# Shaping a minibinder against a RusA family endodeoxyribonuclease

The target, a RusA family crossover junction endodeoxyribonuclease from Acidaminococcus: MSISVSREAGKWKVEIIVMGEPVAQGRPRFSHVCGHVTARDPEKSKNYKALVRSEAQRIYEMDKAFAPIEGPCYMMLTVGRSVPKSWSKKKQAMAIKGEIRPTSKPDLDNYIKGILDAINTVIVKDDSRVIGINAIKIYQTNPGVDIIITEN

The starting binder, 93 residues long: MKKENEKELKKLRKFIIKEAKKLGFDKKEIKKVLKALDYHYEYMIEKGIKFKSSELLGQIDFQWLIRKVPLLVAIQLIILIVAYRREELKKAQ

Structure prediction before any mutation:
Amino acid sequence: MSISVSREAGKWKVEIIVMGEPVAQGRPRFSHVCGHVTARDPEKSKNYKALVRSEAQRIYEMDKAFAPIEGPCYMMLTVGRSVPKSWSKKKQAMAIKGEIRPTSKPDLDNYIKGILDAINTVIVKDDSRVIGINAIKIYQTNPGVDIIITEN
Amino acid sequence: MKKENEKELKKLRKFIIKEAKKLGFDKKEIKKVLKALDYHYEYMIEKGIKFKSSELLGQIDFQWLIRKVPLLVAIQLIILIVAYRREELKKAQ
Repeated sequence: MSISVSREAGKWKVEIIVMGEPVAQGRPRFSHVCGHVTARDPEKSKNYKALVRSEAQRIYEMDKAFAPIEGPCYMMLTVGRSVPKSWSKKKQAMAIKGEIRPTSKPDLDNYIKGILDAINTVIVKDDSRVIGINAIKIYQTNPGVDIIITEN
Repeated sequence: MKKENEKELKKLRKFIIKEAKKLGFDKKEIKKVLKALDYHYEYMIEKGIKFKSSELLGQIDFQWLIRKVPLLVAIQLIILIVAYRREELKKAQ
């Protein structure tokens, strides 16, 4: 089970775990179609957000009372990137222990943007309801994202 | 309440010891991470927050914690708590 939902004192708490290499929001692509500028997500970003959204949508089967959170909420996000296989075994071990941390692209803010876009209207009524974010990039043997939304 | 909190803490400590050894932590490093967990647990208890091992990842006060322990140790605690939650959710399947 990659999703957990509970309610305490009328406030929602949602946890979503999506396994697989995290993909950050990419730059929109612009094209000129019939005299209009059209903005489109890069395929990798689009596909990853669809995966996250699909996992998030399972909440409605787990708790029939759930509705998108309307109140103020906080997001805790852990972005677990895979350890480069080209690194020495020593360097890989340091990464797994958190002694070496991801300082390369993609940027953490673009991971946050993609996750918020994916869960918007599904977990939260609008991502404007997210009033605080705690986010961290780390290396993991099994890469993925851990998303926690707590209604205040 | 107090006895249930301590039972939950012991459950998480046991997992952290096992998982940290798998990840290559030595005894000294594990002791530091467990101390960080204990500091945060006491902080939660003093604030009247119920401690459930399954909910800790969303309840970590990171800014408070890095005032008590080195940044690296706080990050290592998060790494291990993430591993714990993933293992617990896998068992629920």

The site spans the target's strands, including Lys13, Ile17 and Ile148, neighbouring loops, and a helix carrying Ile96 and Lys97. All structures and binding outcomes here are computed, and none has experimental support. Substitutions always refer to the binder.

## Round 1: Met44Phe, Ile60Phe, Leu71Glu, Ile81Leu

Q: Loop residue Ile60 grazes target Asn134, while the other three make no steady contact. Are these substitutions likely to gain or lose affinity?

A: A gain is predicted, and all four enter the running best. Glu71 forms a salt bridge with target Arg101, and Phe60's backbone hydrogen-bonds to target Asn134. The charge pairing plausibly helps, though its effect is not isolated.

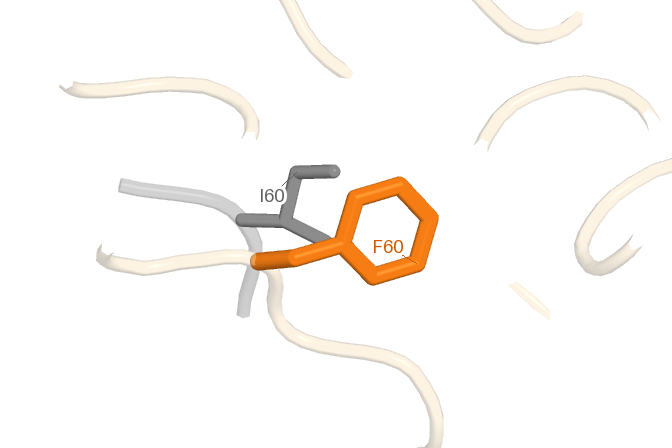
Ile60Phe, with no target residue near enough to draw; close-ups show old side chains gray, new ones orange and target residues blue. The close-ups each come from a single predicted structure, whose polar contacts are dashed; the text counts only contacts that most of the models share.

## Round 2: Glu55Asp, Leu57Met

Q: In helix 3, Glu55 salt-bridges target Lys13 and Leu57 rests on target Ile148. Would these substitutions leave binding unaffected?

A: Essentially yes, as modelled, so the running best stays. Asp55 keeps the bridge, and Met57 touches target Met76 and Ile148. Similar chemistry seems to do similar work.

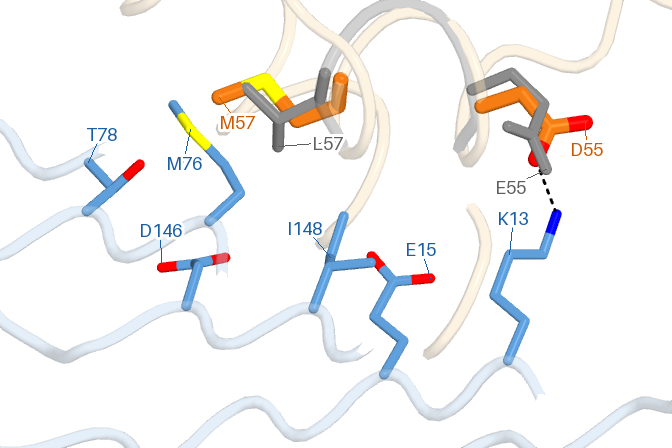
Glu55Asp and Leu57Met near target Lys13, Met76 and Ile148.

## Round 3: Leu23Arg, Glu46Ser, Gln63Glu, Ala92Ser

Q: Only Leu23, in helix 1, steadily touches the target, at Ile96. Is this variant's binding stronger or weaker?

A: Neither; predicted binding is about equal, and nothing is kept. Arg23 still leans on target Ile96, presumably through its hydrocarbon stem, and hydrogen-bonds to that residue's backbone.

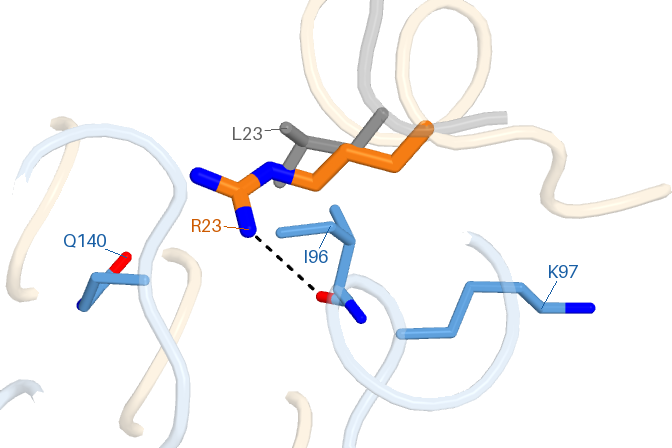
Leu23Arg near target Ile96 and Lys97.

## Round 4: Phe60Trp, Leu72Ala

Q: Phe60's backbone bonds to target Asn134, and Leu72, in helix 5, lies against target Glu99. Do these substitutions hurt or help?

A: They hurt predicted binding and are dropped. Trp60 settles against target Met76 and Asn134, but Ala72 loses its contact. The shorter side chain may cost more than the larger ring supplies.

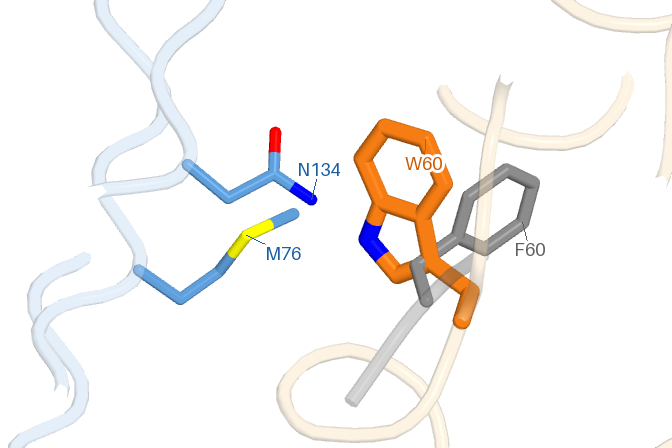
Phe60Trp near target Met76 and Asn134.

## Round 5: Leu23Arg, Glu55Asn, Phe60Leu, Gln63Glu

Q: Leu23, Glu55 and Phe60 meet target Ile96, Lys13 and Asn134 respectively; Gln63 has no steady partner. Is this variant tighter or looser than the running best?

A: Neither; computed affinity roughly matches, and the running best stays. Arg23 again bonds to the backbone of target Ile96, Asn55 hydrogen-bonds to target Lys13, and Leu60 loses contact. Both the old salt bridge and the bond from position 60 appear dispensable here.

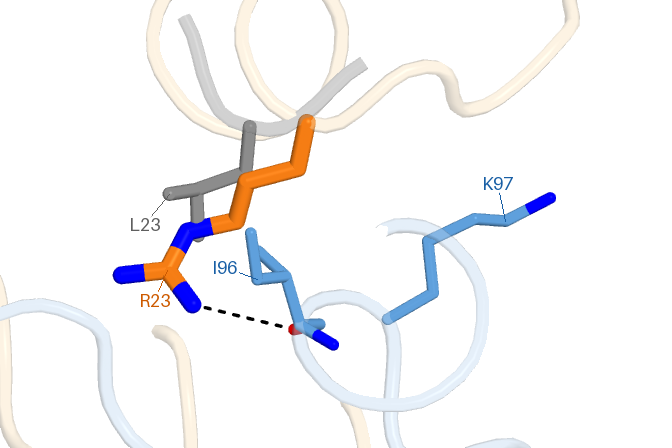
Leu23Arg beside target Ile96 and Lys97.

## Round 6: Leu23Glu, Gln59Tyr, Gln76Glu, Arg86His

Q: Leu23 touches target Ile96, and Gln59 brushes target Lys13. In helix 5, Gln76 bonds to the backbone of target Lys97, while Arg86 lies across target Ile17 and Met19 and bonds to target Gln140 and Asn142. Is affinity likely to rise or fall?

A: A steep fall is predicted, and the variant is discarded. His86 keeps the packing but neither hydrogen bond, and Glu76 trades its bond for a position near negative target Glu99. These losses probably outweigh new bonds from Glu23 and Tyr59 to target Thr141 and Lys13.

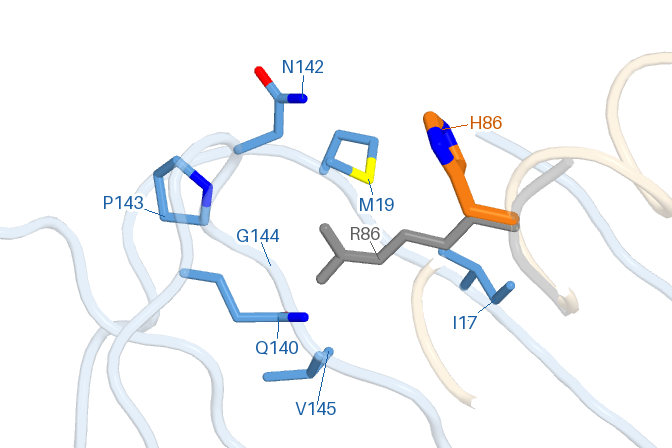
Arg86His near target Ile17, Met19, Gln140 and Asn142.

## Round 7: Phe60Asp, Leu72Ile

Q: Phe60 bonds to target Asn134, and Leu72 touches target Glu99. Would binding be unaffected by these substitutions?

A: No, predicted binding drops, so neither is kept. Ile72 retains its contact and Asp60 has none. Leu60 lost the same bond without evident harm, so contacts alone do not explain this.

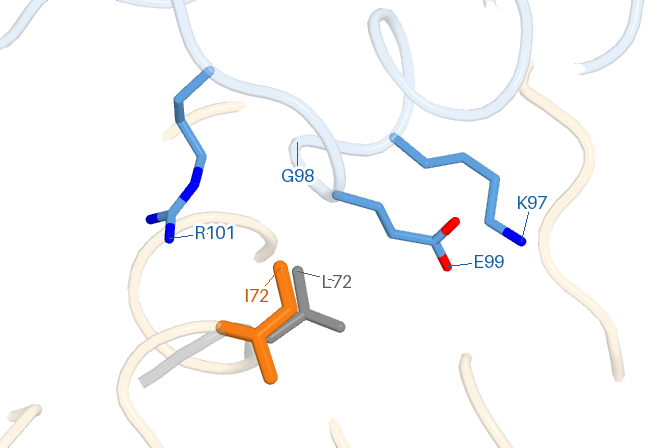
Leu72Ile near target Glu99 and Arg101.

## Round 8: Glu55Asn, Gly58Ala

Q: Glu55 pairs with target Lys13 but also sits near like-charged target Glu8. Loop residue Gly58 skims target Met76 and Ile148. Stronger or weaker?

A: Stronger, by prediction, and both join the running best. Neutral Asn55 hydrogen-bonds to target Lys13, Ala58 nestles against target Ile148, and binder Arg86 gains a salt bridge with target Asp146. Asn55 brought no gain in round 5's combination, so alanine's methyl group may matter, though it is never tested alone.

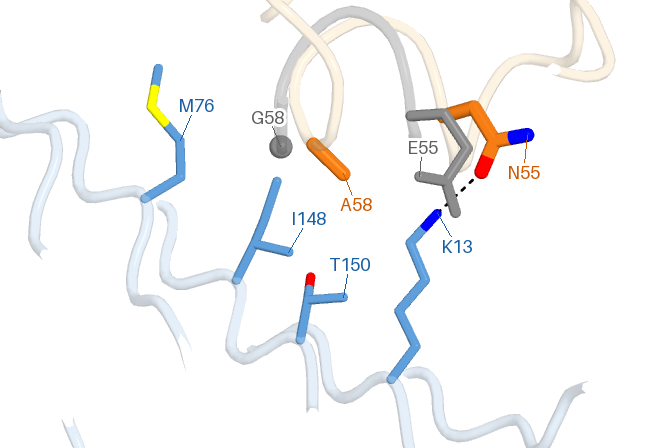
Glu55Asn and Gly58Ala near target Lys13, Met76 and Ile148.

## Round 9: Leu23Ile, Gly24Leu, Ser54Asp, Arg85Glu

Q: Leu23 touches target Ile96, Gly24 grazes target Lys97, Ser54 makes a backbone bond with target Lys13, and Arg85 salt-bridges target Glu15. Do these substitutions help or hurt?

A: They badly hurt predicted binding and are dropped. No reliable bound arrangement emerges, so new contacts are unknown. Placing Glu85 opposite negative target Glu15 is one plausible cause.

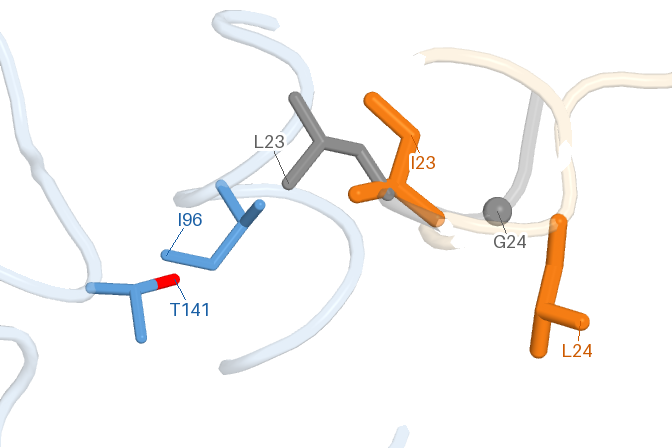
Leu23Ile and Gly24Leu, overlaid on the earlier design's pose, near target Ile96 and Thr141.

## Round 10: Ile75Glu, Arg86Ser

Q: In helix 5, Ile75 rests on target Arg101, and Arg86 engages target Ile17, Met19, Gln140, Asn142 and Asp146. Tighter or looser?

A: Looser in the model, so the running best stays. Glu75 salt-bridges target Arg101, but Ser86 only brushes target Ile17. One new charge pair apparently cannot replace arginine's network.

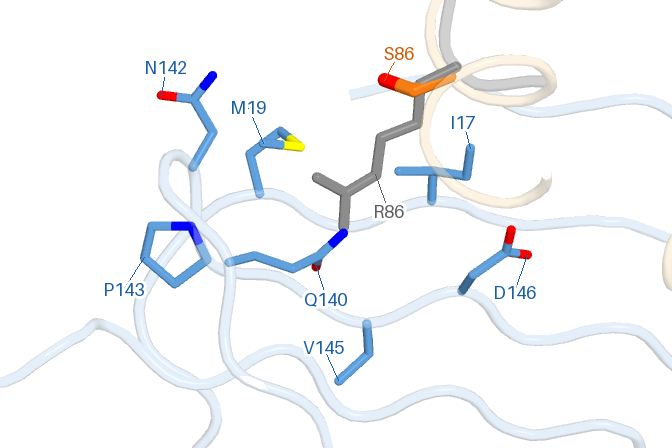
Arg86Ser near target Ile17, Gln140 and Asp146.

## Round 11: Ile78Val, Arg86Asn

Q: Binder Ile78 grazes target Ile136, and Arg86 holds its network around target Asp146. Is a gain or a loss likely?

A: A large loss is predicted, and both are discarded. Val78 has no steady contact, and Asn86 merely skims target Ile17 and Met19. Since Ile78 touched so little, losing arginine's reach and charge is the likelier cause.

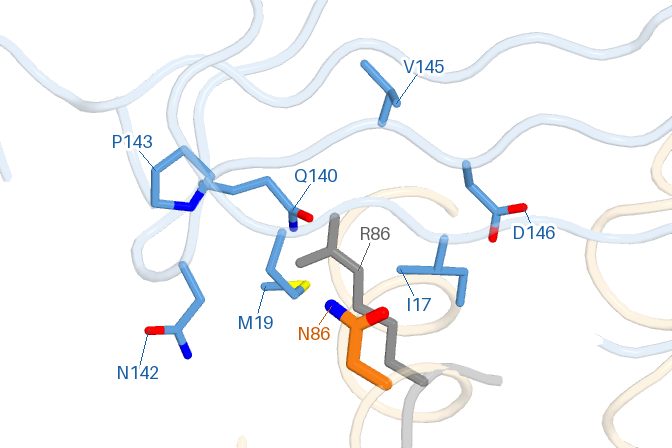
Arg86Asn near target Ile17, Met19 and Asp146.

## Round 12: Leu23Tyr, Leu57Met, Glu71His, Arg86Leu

Q: Leu23 touches target Ile96, Leu57 now only grazes target Met76 and Ile148, and Glu71 and Arg86 salt-bridge target Arg101 and Asp146. Would these substitutions leave binding unchanged?

A: No, computed binding falls sharply, and none is kept. The binder cannot be placed with confidence. Removing the charges behind two salt bridges may be responsible.

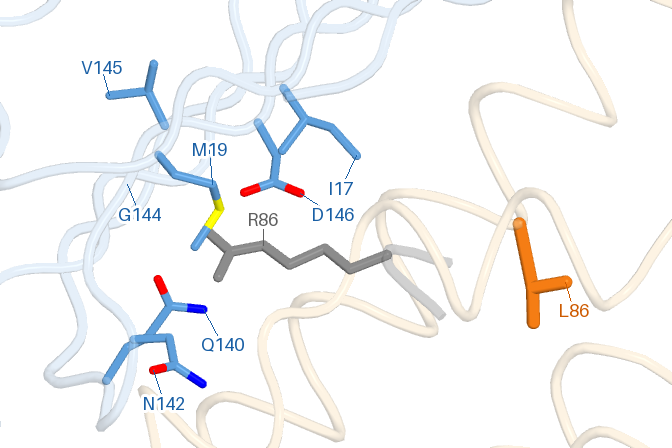
Arg86Leu, overlaid on the earlier design's pose, near target Ile17, Met19 and Asp146.

## Round 13: Leu23Ile, Gly24Glu, Gln76Asp, Arg86Lys

Q: Leu23, Gly24 and Gln76 meet the target's helix at Ile96 and Lys97, while Arg86 bonds to target Gln140, Asn142 and Asp146. Stronger or weaker?

A: Much weaker, as predicted, with no trustworthy pose; the running best stays. Lysine preserves charge but offers fewer hydrogen-bond donors, and Asp76 could repel target Glu99. Either might contribute.

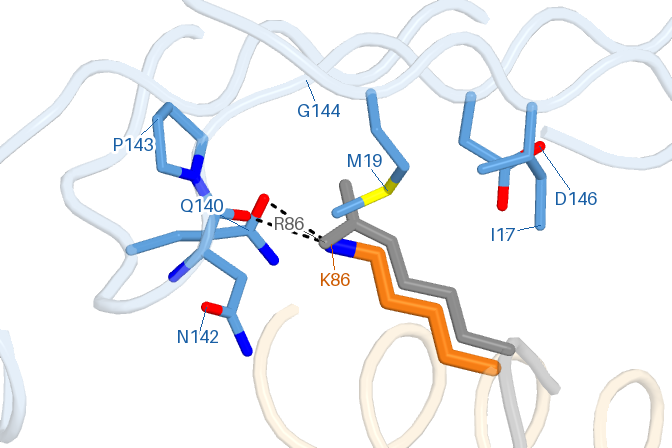
Arg86Lys near target Gln140, Asn142 and Asp146.

## Round 14: Phe25Ile, Asn55Ser, Gln76Met, Gln93Ala

Q: Phe25 lies against target Lys97, whose backbone bonds to Gln76 of the binder. Asn55 and Gln93 hydrogen-bond to target Lys13 and Ser2. Do these substitutions hurt or help?

A: They greatly hurt modelled binding and are dropped. Ile25 and Ser55 preserve their contacts, but Met76 and Ala93 lose their bonds, and binder Glu29 loses its salt bridge with target Lys97. A loosened hold on that lysine seems a likely contributor.

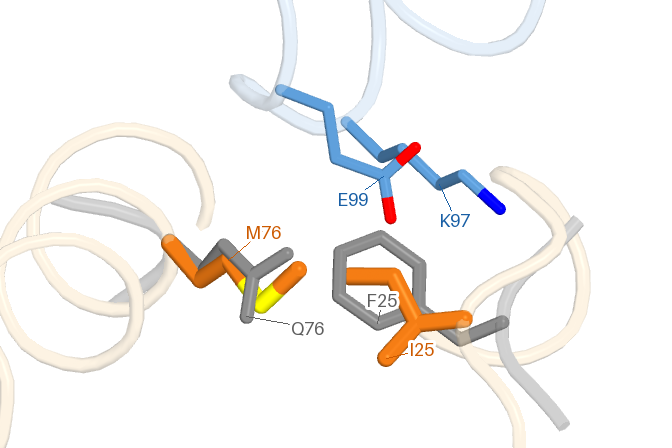
Gln76Met and Phe25Ile near target Lys97 and Glu99.

## Round 15: Val82Tyr, Arg85Leu, Arg86Tyr, Gln93Met

Q: Val82 sits on target Thr78, Arg85 and Arg86 pair with target Glu15 and Asp146, and Gln93 bonds to target Ser2. Tighter or looser?

A: Far looser, by prediction, so nothing is kept. Tyr82 packs broadly and bonds to the backbone of target Gly144, and Tyr86 touches target Met19 and Asn142, but both salt bridges disappear. Extra bulk seems a poor exchange for charge here.

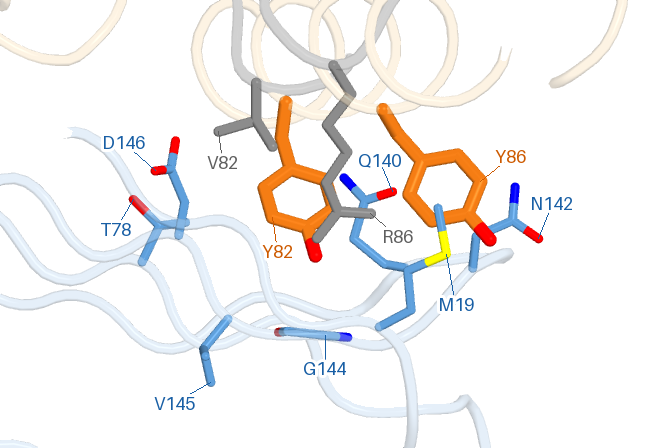
Val82Tyr and Arg86Tyr near target Met19, Thr78, Gly144 and Asp146.

## Round 16: Phe25Tyr, Asn55Gln, Ala58Phe, Ile78Arg

Q: Phe25 touches target Lys97, Asn55 bonds to target Lys13, Ala58 meets target Ile148, and Ile78 grazes target Ile136. Is affinity likely to be gained or lost?

A: A loss is predicted, and the running best stays. Gln55 loses its bond, although Phe58 reaches target Lys13 and Ile148, and Arg78 bonds to target Leu77, Thr78 and Asn134. The contacts do not clearly explain the decline.

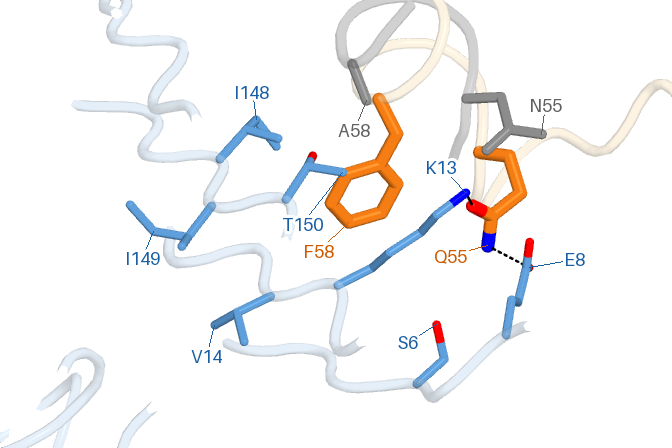
Ala58Phe and Asn55Gln near target Glu8, Lys13 and Ile148.

## What this target wants

The overall best is the round 8 design, with a confidently modelled interface and better predicted binding than the start. It carries Met44Phe, Glu55Asn, Gly58Ala, Ile60Phe, Leu71Glu and Ile81Leu.

Its sequence: MKKENEKELKKLRKFIIKEAKKLGFDKKEIKKVLKALDYHYEYFIEKGIKFKSSNLLAQFDFQWLIRKVPELVAIQLIILLVAYRREELKKAQ

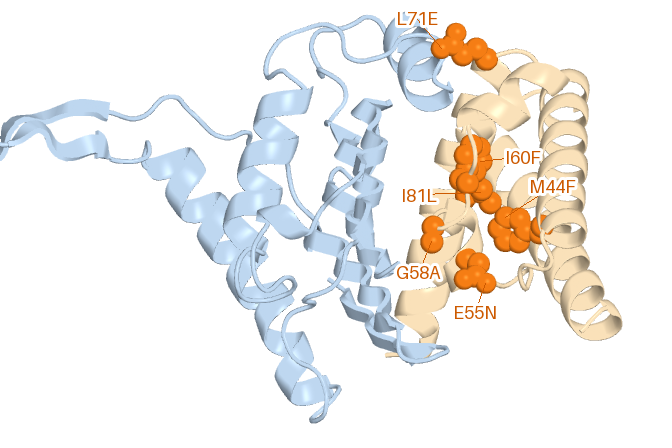
The final complex, target pale blue and binder pale orange, with side chains that differ from the start as orange spheres.

The predictions favor a binder whose helix 5 carries the interface. Arg86 combines packing on target Ile17 and Met19 with bonds to target Gln140, Asn142 and Asp146. Gln76 bonds to the backbone of target Lys97, while Arg85 and Glu71 complement target Glu15 and Arg101. Nonpolar Leu72, Ile75, Ile79, Val82 and Leu89 supply the packing around them.

Elsewhere, the predictions favor neutral, polar Asn55 beside target Lys13, together with small Ala58 against target Ile148. Position 23 accepts leucine or arginine against target Ile96.

They disfavor replacing binder Arg86, Arg85 or Gln76, placing acids opposite target Glu15 or Glu99, and trading salt bridges for bulk. Because every round combines substitutions, each single-position preference remains an inference.